# Side-chain replacements in an antibody Fv directed at the REM-1 domain of protein kinase N2

A single tyrosine, the only one in the domain, stands near the end of a helix in the REM-1 domain of zebrafish (Danio rerio) serine/threonine-protein kinase N2. The site around it comprises two helical stretches and the loop that joins them. The binder considered here is an antibody Fv made of a heavy chain (HC) and a light chain (LC). All structures and binding changes come from a predictive model's assessment of the interface, with no laboratory measurement.

The target sequence is: DTPKSETRMSTNSNRLAALKKQADIELKVKQGAEDMIQMYSNGSSKDRKLLAAAQQMLQDSKTKIEFIRMQILKASQTSEI

The starting Fv is: VH: QVQLQQSGPRLVRPSQTLSLTCAISGDSISSILAAWSWIRQSPSRGLEWLGRTLYLNEWLNDYAVSVKSRITVNPDTSRNQFTLQLNSVTPEDTALYYCARTGGDYPRFPTGPFQYWGQGTLVTVSS VL: QSALTQPASVSGSPGQSITISCTGTSSAVRYYNYVNWYQQHPDKAPKVLLYEVSKRPSGVSSRFSGSKSGNTASLTISGLQAEDQADYHCSSLDNSHDIVFGGGTKLTVL

Modelled complex:
């Protein structure tokens, strides 16, 4: 039971939990953007700005989710080592 | 816990600009999936949503058709507050003004419920 | 005139059930779950009572329930109590996607 081994495992567990929480939040952002796109797709000219912003938010959210998933994978591999 | 504290003058002359401030505590104005609204209430028109500011990768404004030519809602991230400016007021703009945050148990913004409200500011427009 | 029509007043006795209607011409009431209900006591800000037609926030009594059919949403209050005496407002979207409120309903508990 070395201090380095215990500290490394605890740090990775905390990091994995934080990353999973970030992913959950970003999935909710993605879902909100999808709902807005559905709602405003047939809207007036005032809705055009909101639709465009929701479309950009959706694309950004997909990128963030992919990045977070790569960080989760990386942290999981470090934990196995 | 989220609290909204309003401030601003309670008497405004016709043709002038009505200006109110809503300071936010217990949350950030940049909170994810939050929208920050102004709502007013009068005996003749009941509750009336005026507009909002919201962050969707950039700050956006969404104003009610009835006031969009006269209204500005501005976020101030450095002071964690947002403001209402309503230009060219008439006595028909006399009302109890609230700021409010969309929120609650479901993150379906911008149509979700107004869970958090300021204390209200009665603004009289008269000579 | 509001895009959402509510009765101006309703009354009931303690223990009774009452229903408050909210009827709109906008497609949001018919096709989407964007109807919210607020309770407002005198000199207080409105408080969320129901959201998404029928969902209750934490702390709201199960005596409050909601439903919709076609263009009409309904708030039902069962087991009326004196503290239920208040104004009740529905909200949804109009055809311009502005947030709109019904005219409000004054509930009197006799």
């Amino acid at each position: 039971d070395t201090p380095k081994s215990e500290t490394r495992m605890s740090t990775n567990s905390n990091r994995l939990a934080a990353l999973k929480k970030q992913a959950d939040i970003e999935l909710k952002v993605k879902q909100g953007a999808e709902d807005m796109i559905q709602m405003y797709s047939n809207g007036s000219s005032k809705d055009r700005k909101l639709l465009a912003a929701a479309q950009q938010m959706l694309q950004d959210s997909k990128t963030k989710i992919e990045f977070i998933r790569m960080q989760i994978l990386k942290a999981s591999q470090t934990s196995e080592i | 816990q989220v609290q909204l504290q309003q401030s601003g003058p309670r008497l405004v002359r016709p043709s002038q600009t009505l200006s109110l401030t809503c300071a936010i505590s217990g949350d950030s104005i940049s909170s994810i999936l939050a929208a920050w609204s102004w709502i007013r209430q009068s005996p003749s028109r009941g509750l009336e949503w005026l507009g909002r500011t919201l962050y969707l990768n950039e700050w956006l404004n969404d104003y009610a058709v009835s006031v969009k030519s006269r209204i500005t809602v501005n976020p101030d991230t450095s002071r964690n507050q947002f403001t209402l400016q309503l230009n060219s007021v008439t006595p028909e703009d006399t009302a109890l003004y609230y700021c409010a945050r969309t929120g609650g148990d479901y993150p379906r913004f911008p149509t979700g419920p107004f869970q958090y409200w300021g204390q209200g500011t009665l603004v009289t427009v008269s000579s | 005139q509001s895009a959402l029509t509510q009765p101006a007043s309703v009354s009931g006795s303690p223990g009774q059930s009452i229903t408050i209607s909210c009827t709109g011409t906008s497609s949001a009431v018919r096709y989407y779950n964007y109807v919210n209900w607020y309770q407002q006591h005198p000199d207080k800000a409105p408080k969320v009572l129901l959201y998404e037609v029928s969902k209750r926030p934490s702390g709201v009594s199960s005596r409050f329930s909601g439903s919709k059919s076609g263009n009409t949403a309904s708030l039902t209050i069962s087991g009326l109590q004196a503290e239920d005496q208040a104004d009740y407002h529905c909200s949804s979207l109009d055809n311009s996607h502005d947030i709109v409120f019904g005219g409000g309903t004054k509930l009197t508990v006799l």

Residues are numbered sequentially along each chain, rather than by an antibody convention. Binder residues carry the prefix HC or LC, and CDR denotes a complementarity-determining region. Each design is built on and compared with the template, meaning the best design so far.

## 1. HC I32T

The replacement HC I32T, in CDR-H1, is computed to be unfavorable. Neither this design nor the starting Fv can be placed reliably on the target, so no contact accounts for the result. Threonine retains the branching of isoleucine but is smaller and more polar, which may mean that the position benefits from a hydrophobic side chain. HC Ile32 is kept.

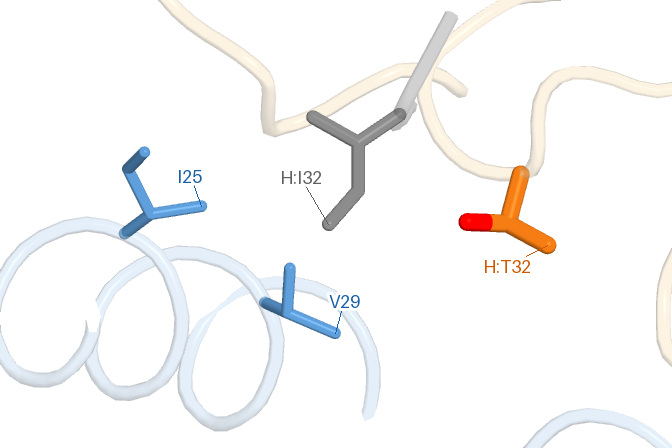
HC I32T is shown with the old side chain in gray, the new one in orange, and target Ile25 and Val29 in blue. Dashes in these pictures mark polar contacts in a single prediction; a bond that most other predictions lack is treated as absent in the text.

## 2. HC Y55K with LC S96D and H97D

Combining HC Y55K in CDR-H2 with LC S96D and LC H97D in CDR-L3 comes out about level in the prediction. The design trades an aromatic ring for a positive charge on one loop and adds two carboxylates to the other. Its binding geometry remains uncertain, and the individual effects could be either small or opposed. None of the three is carried forward.

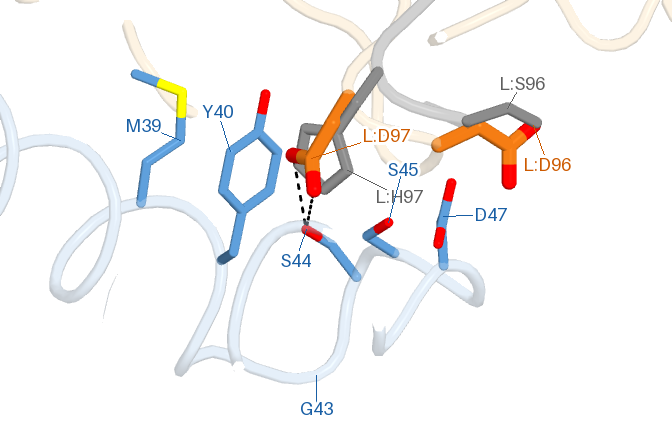
LC S96D and LC H97D appear with target Met39, Tyr40, Gly43, Ser44, Ser45 and Asp47.

## 3. HC R108N

In CDR-H3, HC R108N is predicted to bind about as well as the template. A long, positively charged side chain gives way to a short, neutral amide, but neither version has a dependable orientation on the target from which to read contacts. The arginine stays.

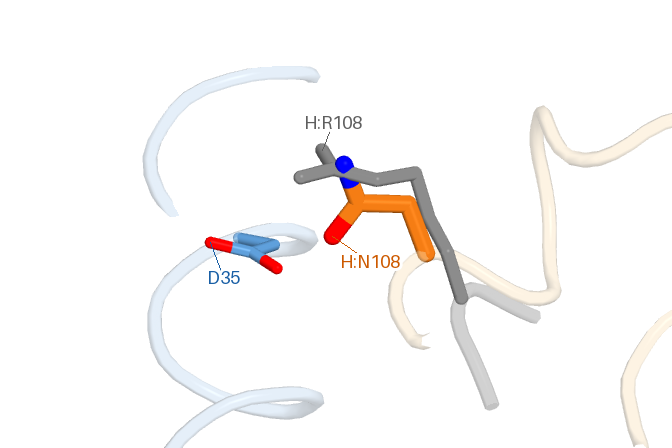
HC R108N is drawn with target Asp35.

## 4. HC R108K

HC R108K leaves predicted binding essentially unchanged. Lysine preserves the positive charge while substituting an amine for the broad guanidinium group of arginine. The placement of the Fv is still unresolved, and the replacement is not adopted.

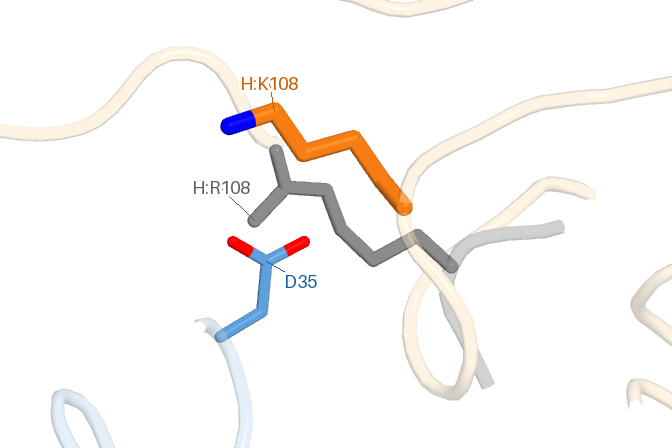
HC R108K is shown alongside target Asp35.

## 5. LC H97Y

The CDR-L3 replacement LC H97Y is roughly equivalent to the template by the score. Tyrosine offers a larger ring than histidine, tipped with a hydroxyl, but there are no trustworthy contacts to compare for either residue. The starting Fv remains the template.

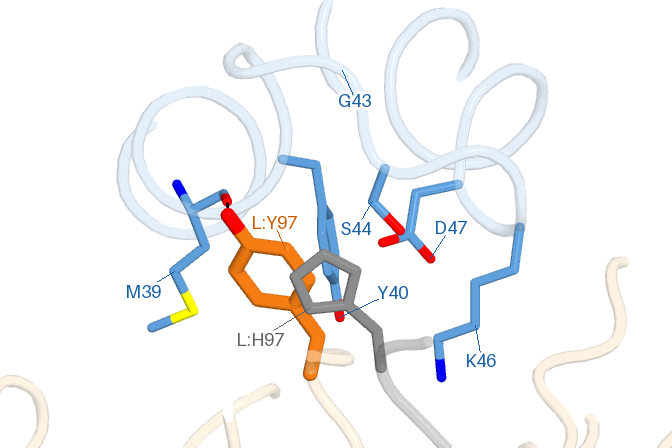
LC H97Y appears with target Met39, Tyr40, Gly43, Ser44, Lys46 and Asp47.

## 6. HC T111S

HC T111S, in CDR-H3, is computed to be about neutral. Serine keeps the hydroxyl of threonine and gives up its methyl group. With the complex poorly defined both before and after, the role of that methyl cannot be judged, and HC Thr111 is retained.

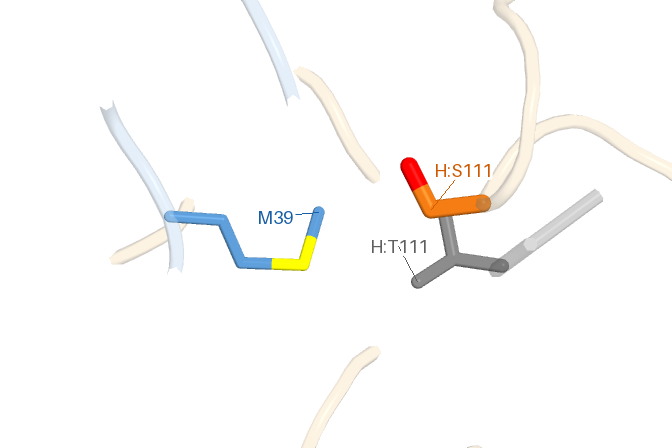
HC T111S is drawn with target Met39.

## 7. HC L33Y

With HC L33Y in CDR-H1, the design comes out slightly behind in the prediction. A bulky, rigid phenol may be harder to accommodate here than an aliphatic side chain, although the model supplies no reliable arrangement against which to check this inference. The template keeps HC Leu33.

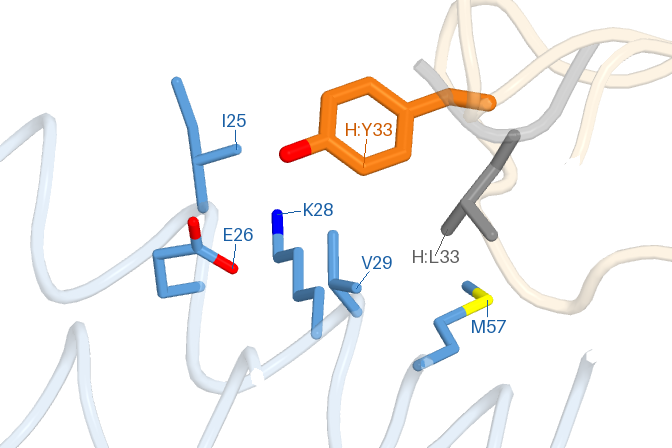
HC L33Y is shown with target Ile25, Glu26, Lys28, Val29 and Met57.

## 8. HC R108Y

HC R108Y is predicted neither to boost nor to diminish binding appreciably, and it is set aside. An aromatic ring at this CDR-H3 position, like the earlier amide and amine, leaves the Fv without a settled orientation. Such indifference says little about what the position would need within a well-formed interface.

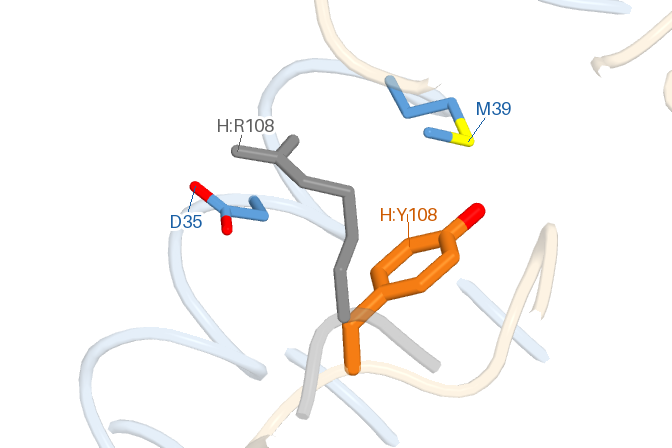
HC R108Y appears with target Asp35 and Met39.

## 9. LC H97N

The design carrying LC H97N is predicted to bind better. Whereas the histidine version has no credible placement, the Fv now adopts an interpretable one. In CDR-L3, LC Asn97 forms a hydrogen bond to the backbone of target Met39 and rests against that residue.

Backbone groups near the end of a helix often lack partners, and a compact, neutral amide is well suited to supply one. This may explain why asparagine achieves what the larger histidine and tyrosine rings do not. Aspartate, tried only alongside other replacements, is similar in size but is charged and lacks the amide's hydrogen-bond donor. The LC H97N design becomes the template.

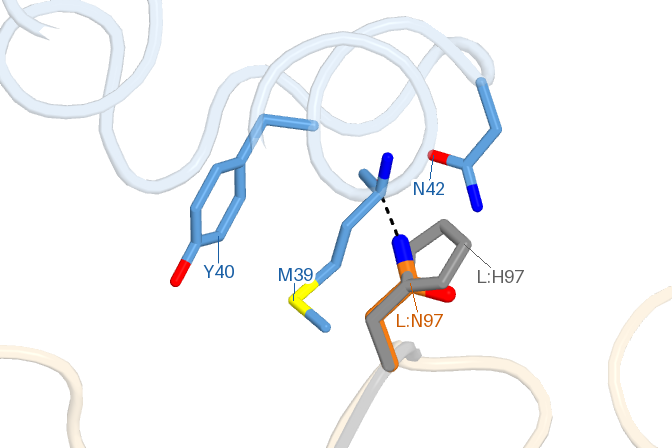
LC H97N is shown with target Met39, Tyr40 and Asn42, the old binder being superimposed on the new pose.

## 10. HC N57S, R108K and P110G

Together, HC N57S in CDR-H2 and HC R108K and HC P110G in CDR-H3 come out far ahead in the prediction. HC Asn57 only grazes target Ala53, Gln56, Met57 and Asp60, whereas HC Ser57 hydrogen-bonds to the backbone of target Ala53 and lies against Gln56. The salt bridge from HC Arg108 to target Asp35 gives way to packing by HC Lys108 on the same residue. HC Pro110 sits against target Met36, while HC Gly110 makes only glancing contact with target Met36 and Met39.

The direct contacts of CDR-H3 thus look weaker and do not readily explain so large a gain. One possibility is that exchanging rigid proline for flexible glycine lets the loop settle better against the helix. This comparison cannot assign the credit to any one replacement, and all three pass into the template.

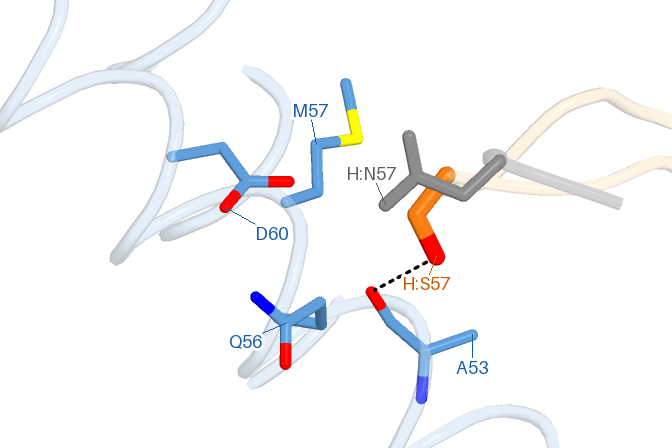
HC N57S is drawn with target Ala53, Gln56, Met57 and Asp60.

## 11. HC K108S

HC K108S is predicted to diminish binding greatly. HC Lys108 lies against target Asp35, which the short serine scarcely reaches. Contacts also shift elsewhere. HC Glu58 gains a salt bridge with target Lys49, HC Pro107 forms a main-chain hydrogen bond with target Gly32, and HC Phe109 meets target Met57. Meanwhile, target Lys46 loses its salt bridges with HC Asp62 and LC Asp98, as well as a backbone hydrogen bond involving LC Ser96.

A plausible reading is that a long, positive side chain beside target Asp35 helps hold the whole Fv in register. The tolerance of asparagine and tyrosine in designs 3 and 8 would then reflect a template with no defined register to lose. HC Lys108 is retained.

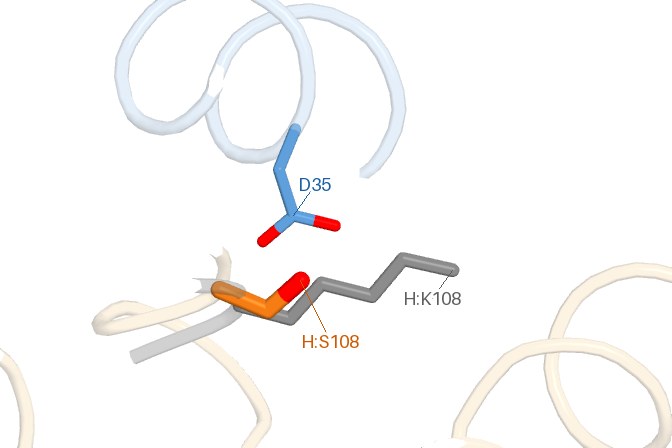
HC K108S appears with target Asp35.

## 12. LC I99L

LC I99L, in CDR-L3, is superior by the score. Neither isoleucine nor leucine makes a persistent contact with the target, so direct interactions do not explain the gain. The two are isomers that differ in where they branch, and leucine might subtly adjust the support for neighboring LC Asn97 and LC Asp98. The replacement joins the template.

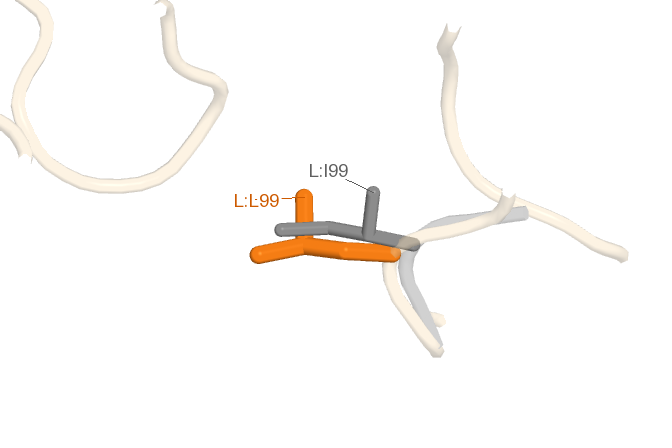
LC I99L is shown with no target residue near enough to be drawn.

## 13. HC L56V

The CDR-H2 replacement HC L56V is computed to be strongly unfavorable. In the template, HC Leu56 nestles among target Met36, Leu50, Ala53 and Met57, a hydrophobic patch spanning both helices. With valine, the model can no longer position the Fv with confidence.

Valine is one carbon shorter and branches closer to the backbone, so it probably cannot reach far enough to fill the patch. Hydrophobicity alone appears insufficient here, and HC Leu56 stays.

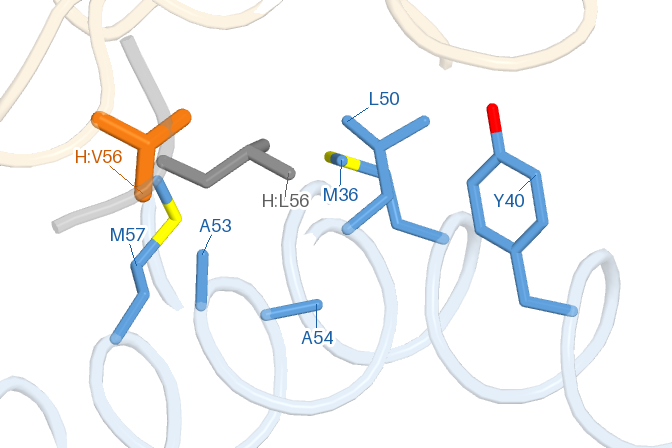
HC L56V is drawn with target Met36, Tyr40, Leu50, Ala53, Ala54 and Met57.

## 14. HC S57N

HC S57N, which restores the starting residue in CDR-H2, comes out about even in the prediction. In the current template, HC Ser57 simply rests against target Gln56. Asparagine instead contacts target Met57 and hydrogen-bonds to Asp60, apparently a fair exchange.

This reversion suggests that the gain in design 10 owes more to one or both CDR-H3 replacements than to the serine. The template is unchanged and keeps HC Ser57.

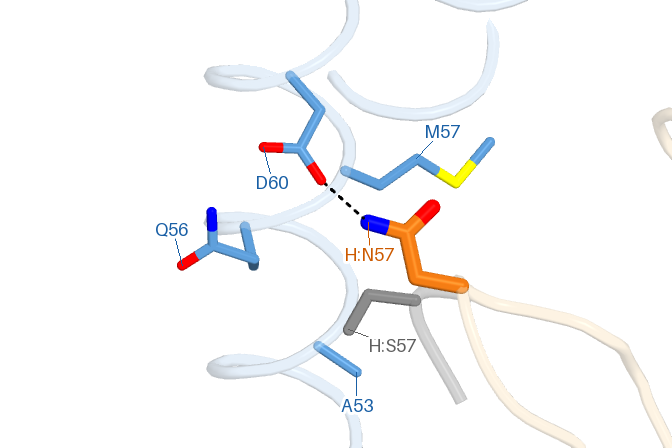
HC S57N appears with target Ala53, Gln56, Met57 and Asp60.

## The resulting Fv and the preferences of the site

The best design overall is design 12, which carries HC N57S, R108K and P110G together with LC H97N and I99L. It is predicted to bind far better than the starting Fv, although confidence in its modelled interface is only moderate.

Its sequence is: VH: QVQLQQSGPRLVRPSQTLSLTCAISGDSISSILAAWSWIRQSPSRGLEWLGRTLYLSEWLNDYAVSVKSRITVNPDTSRNQFTLQLNSVTPEDTALYYCARTGGDYPKFGTGPFQYWGQGTLVTVSS VL: QSALTQPASVSGSPGQSITISCTGTSSAVRYYNYVNWYQQHPDKAPKVLLYEVSKRPSGVSSRFSGSKSGNTASLTISGLQAEDQADYHCSSLDNSNDLVFGGGTKLTVL

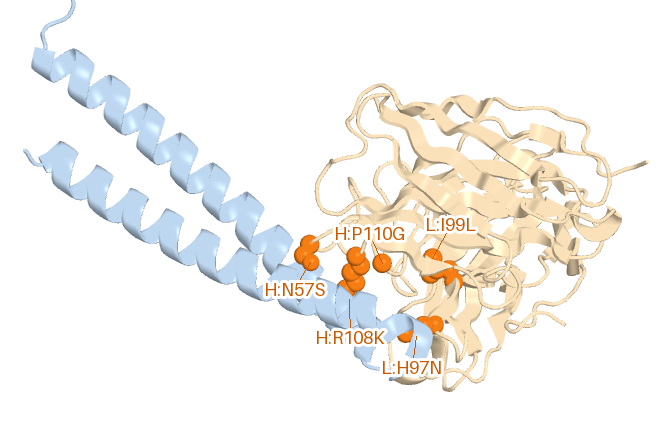
The whole final complex is shown with the target in pale blue, the binder in pale orange, and the side chains that differ from the start as orange spheres.

The predictions favor a binder that covers the methionine-rich face of the helices with nonpolar groups of suitable reach. HC Leu56 occupies the patch formed by target Met36, Leu50, Ala53 and Met57, while HC Phe109 covers target Gly32 and Met36. HC Thr111 and LC Leu93 meet target Met39, and HC Leu60 lies against target Lys49 and Leu50. HC Ile32 and HC Leu33 extend the coverage to target Val29, consistent with the computed preference for aliphatic residues at both positions.

Toward the connecting loop, the favored chemistry is polar. The lone tyrosine, target Tyr40, hydrogen-bonds with HC Arg52 and HC Asp62, and target Lys46 pairs with the carboxylates of HC Asp62 and LC Asp98, although none of these binder positions is tested by replacement. A small amide is preferred at LC 97, where asparagine bonds to the backbone of target Met39 and to Asn42 and Asp47.

The predictions also favor leucine at LC 99 and, as a pair, lysine at HC 108 with glycine at HC 110, while HC 57 accepts either serine or asparagine. They weigh against threonine at HC 32 and, mildly, tyrosine at HC 33. Above all, they disfavor shortening HC Leu56 to valine or, once the interface has formed, reducing HC Lys108 to serine.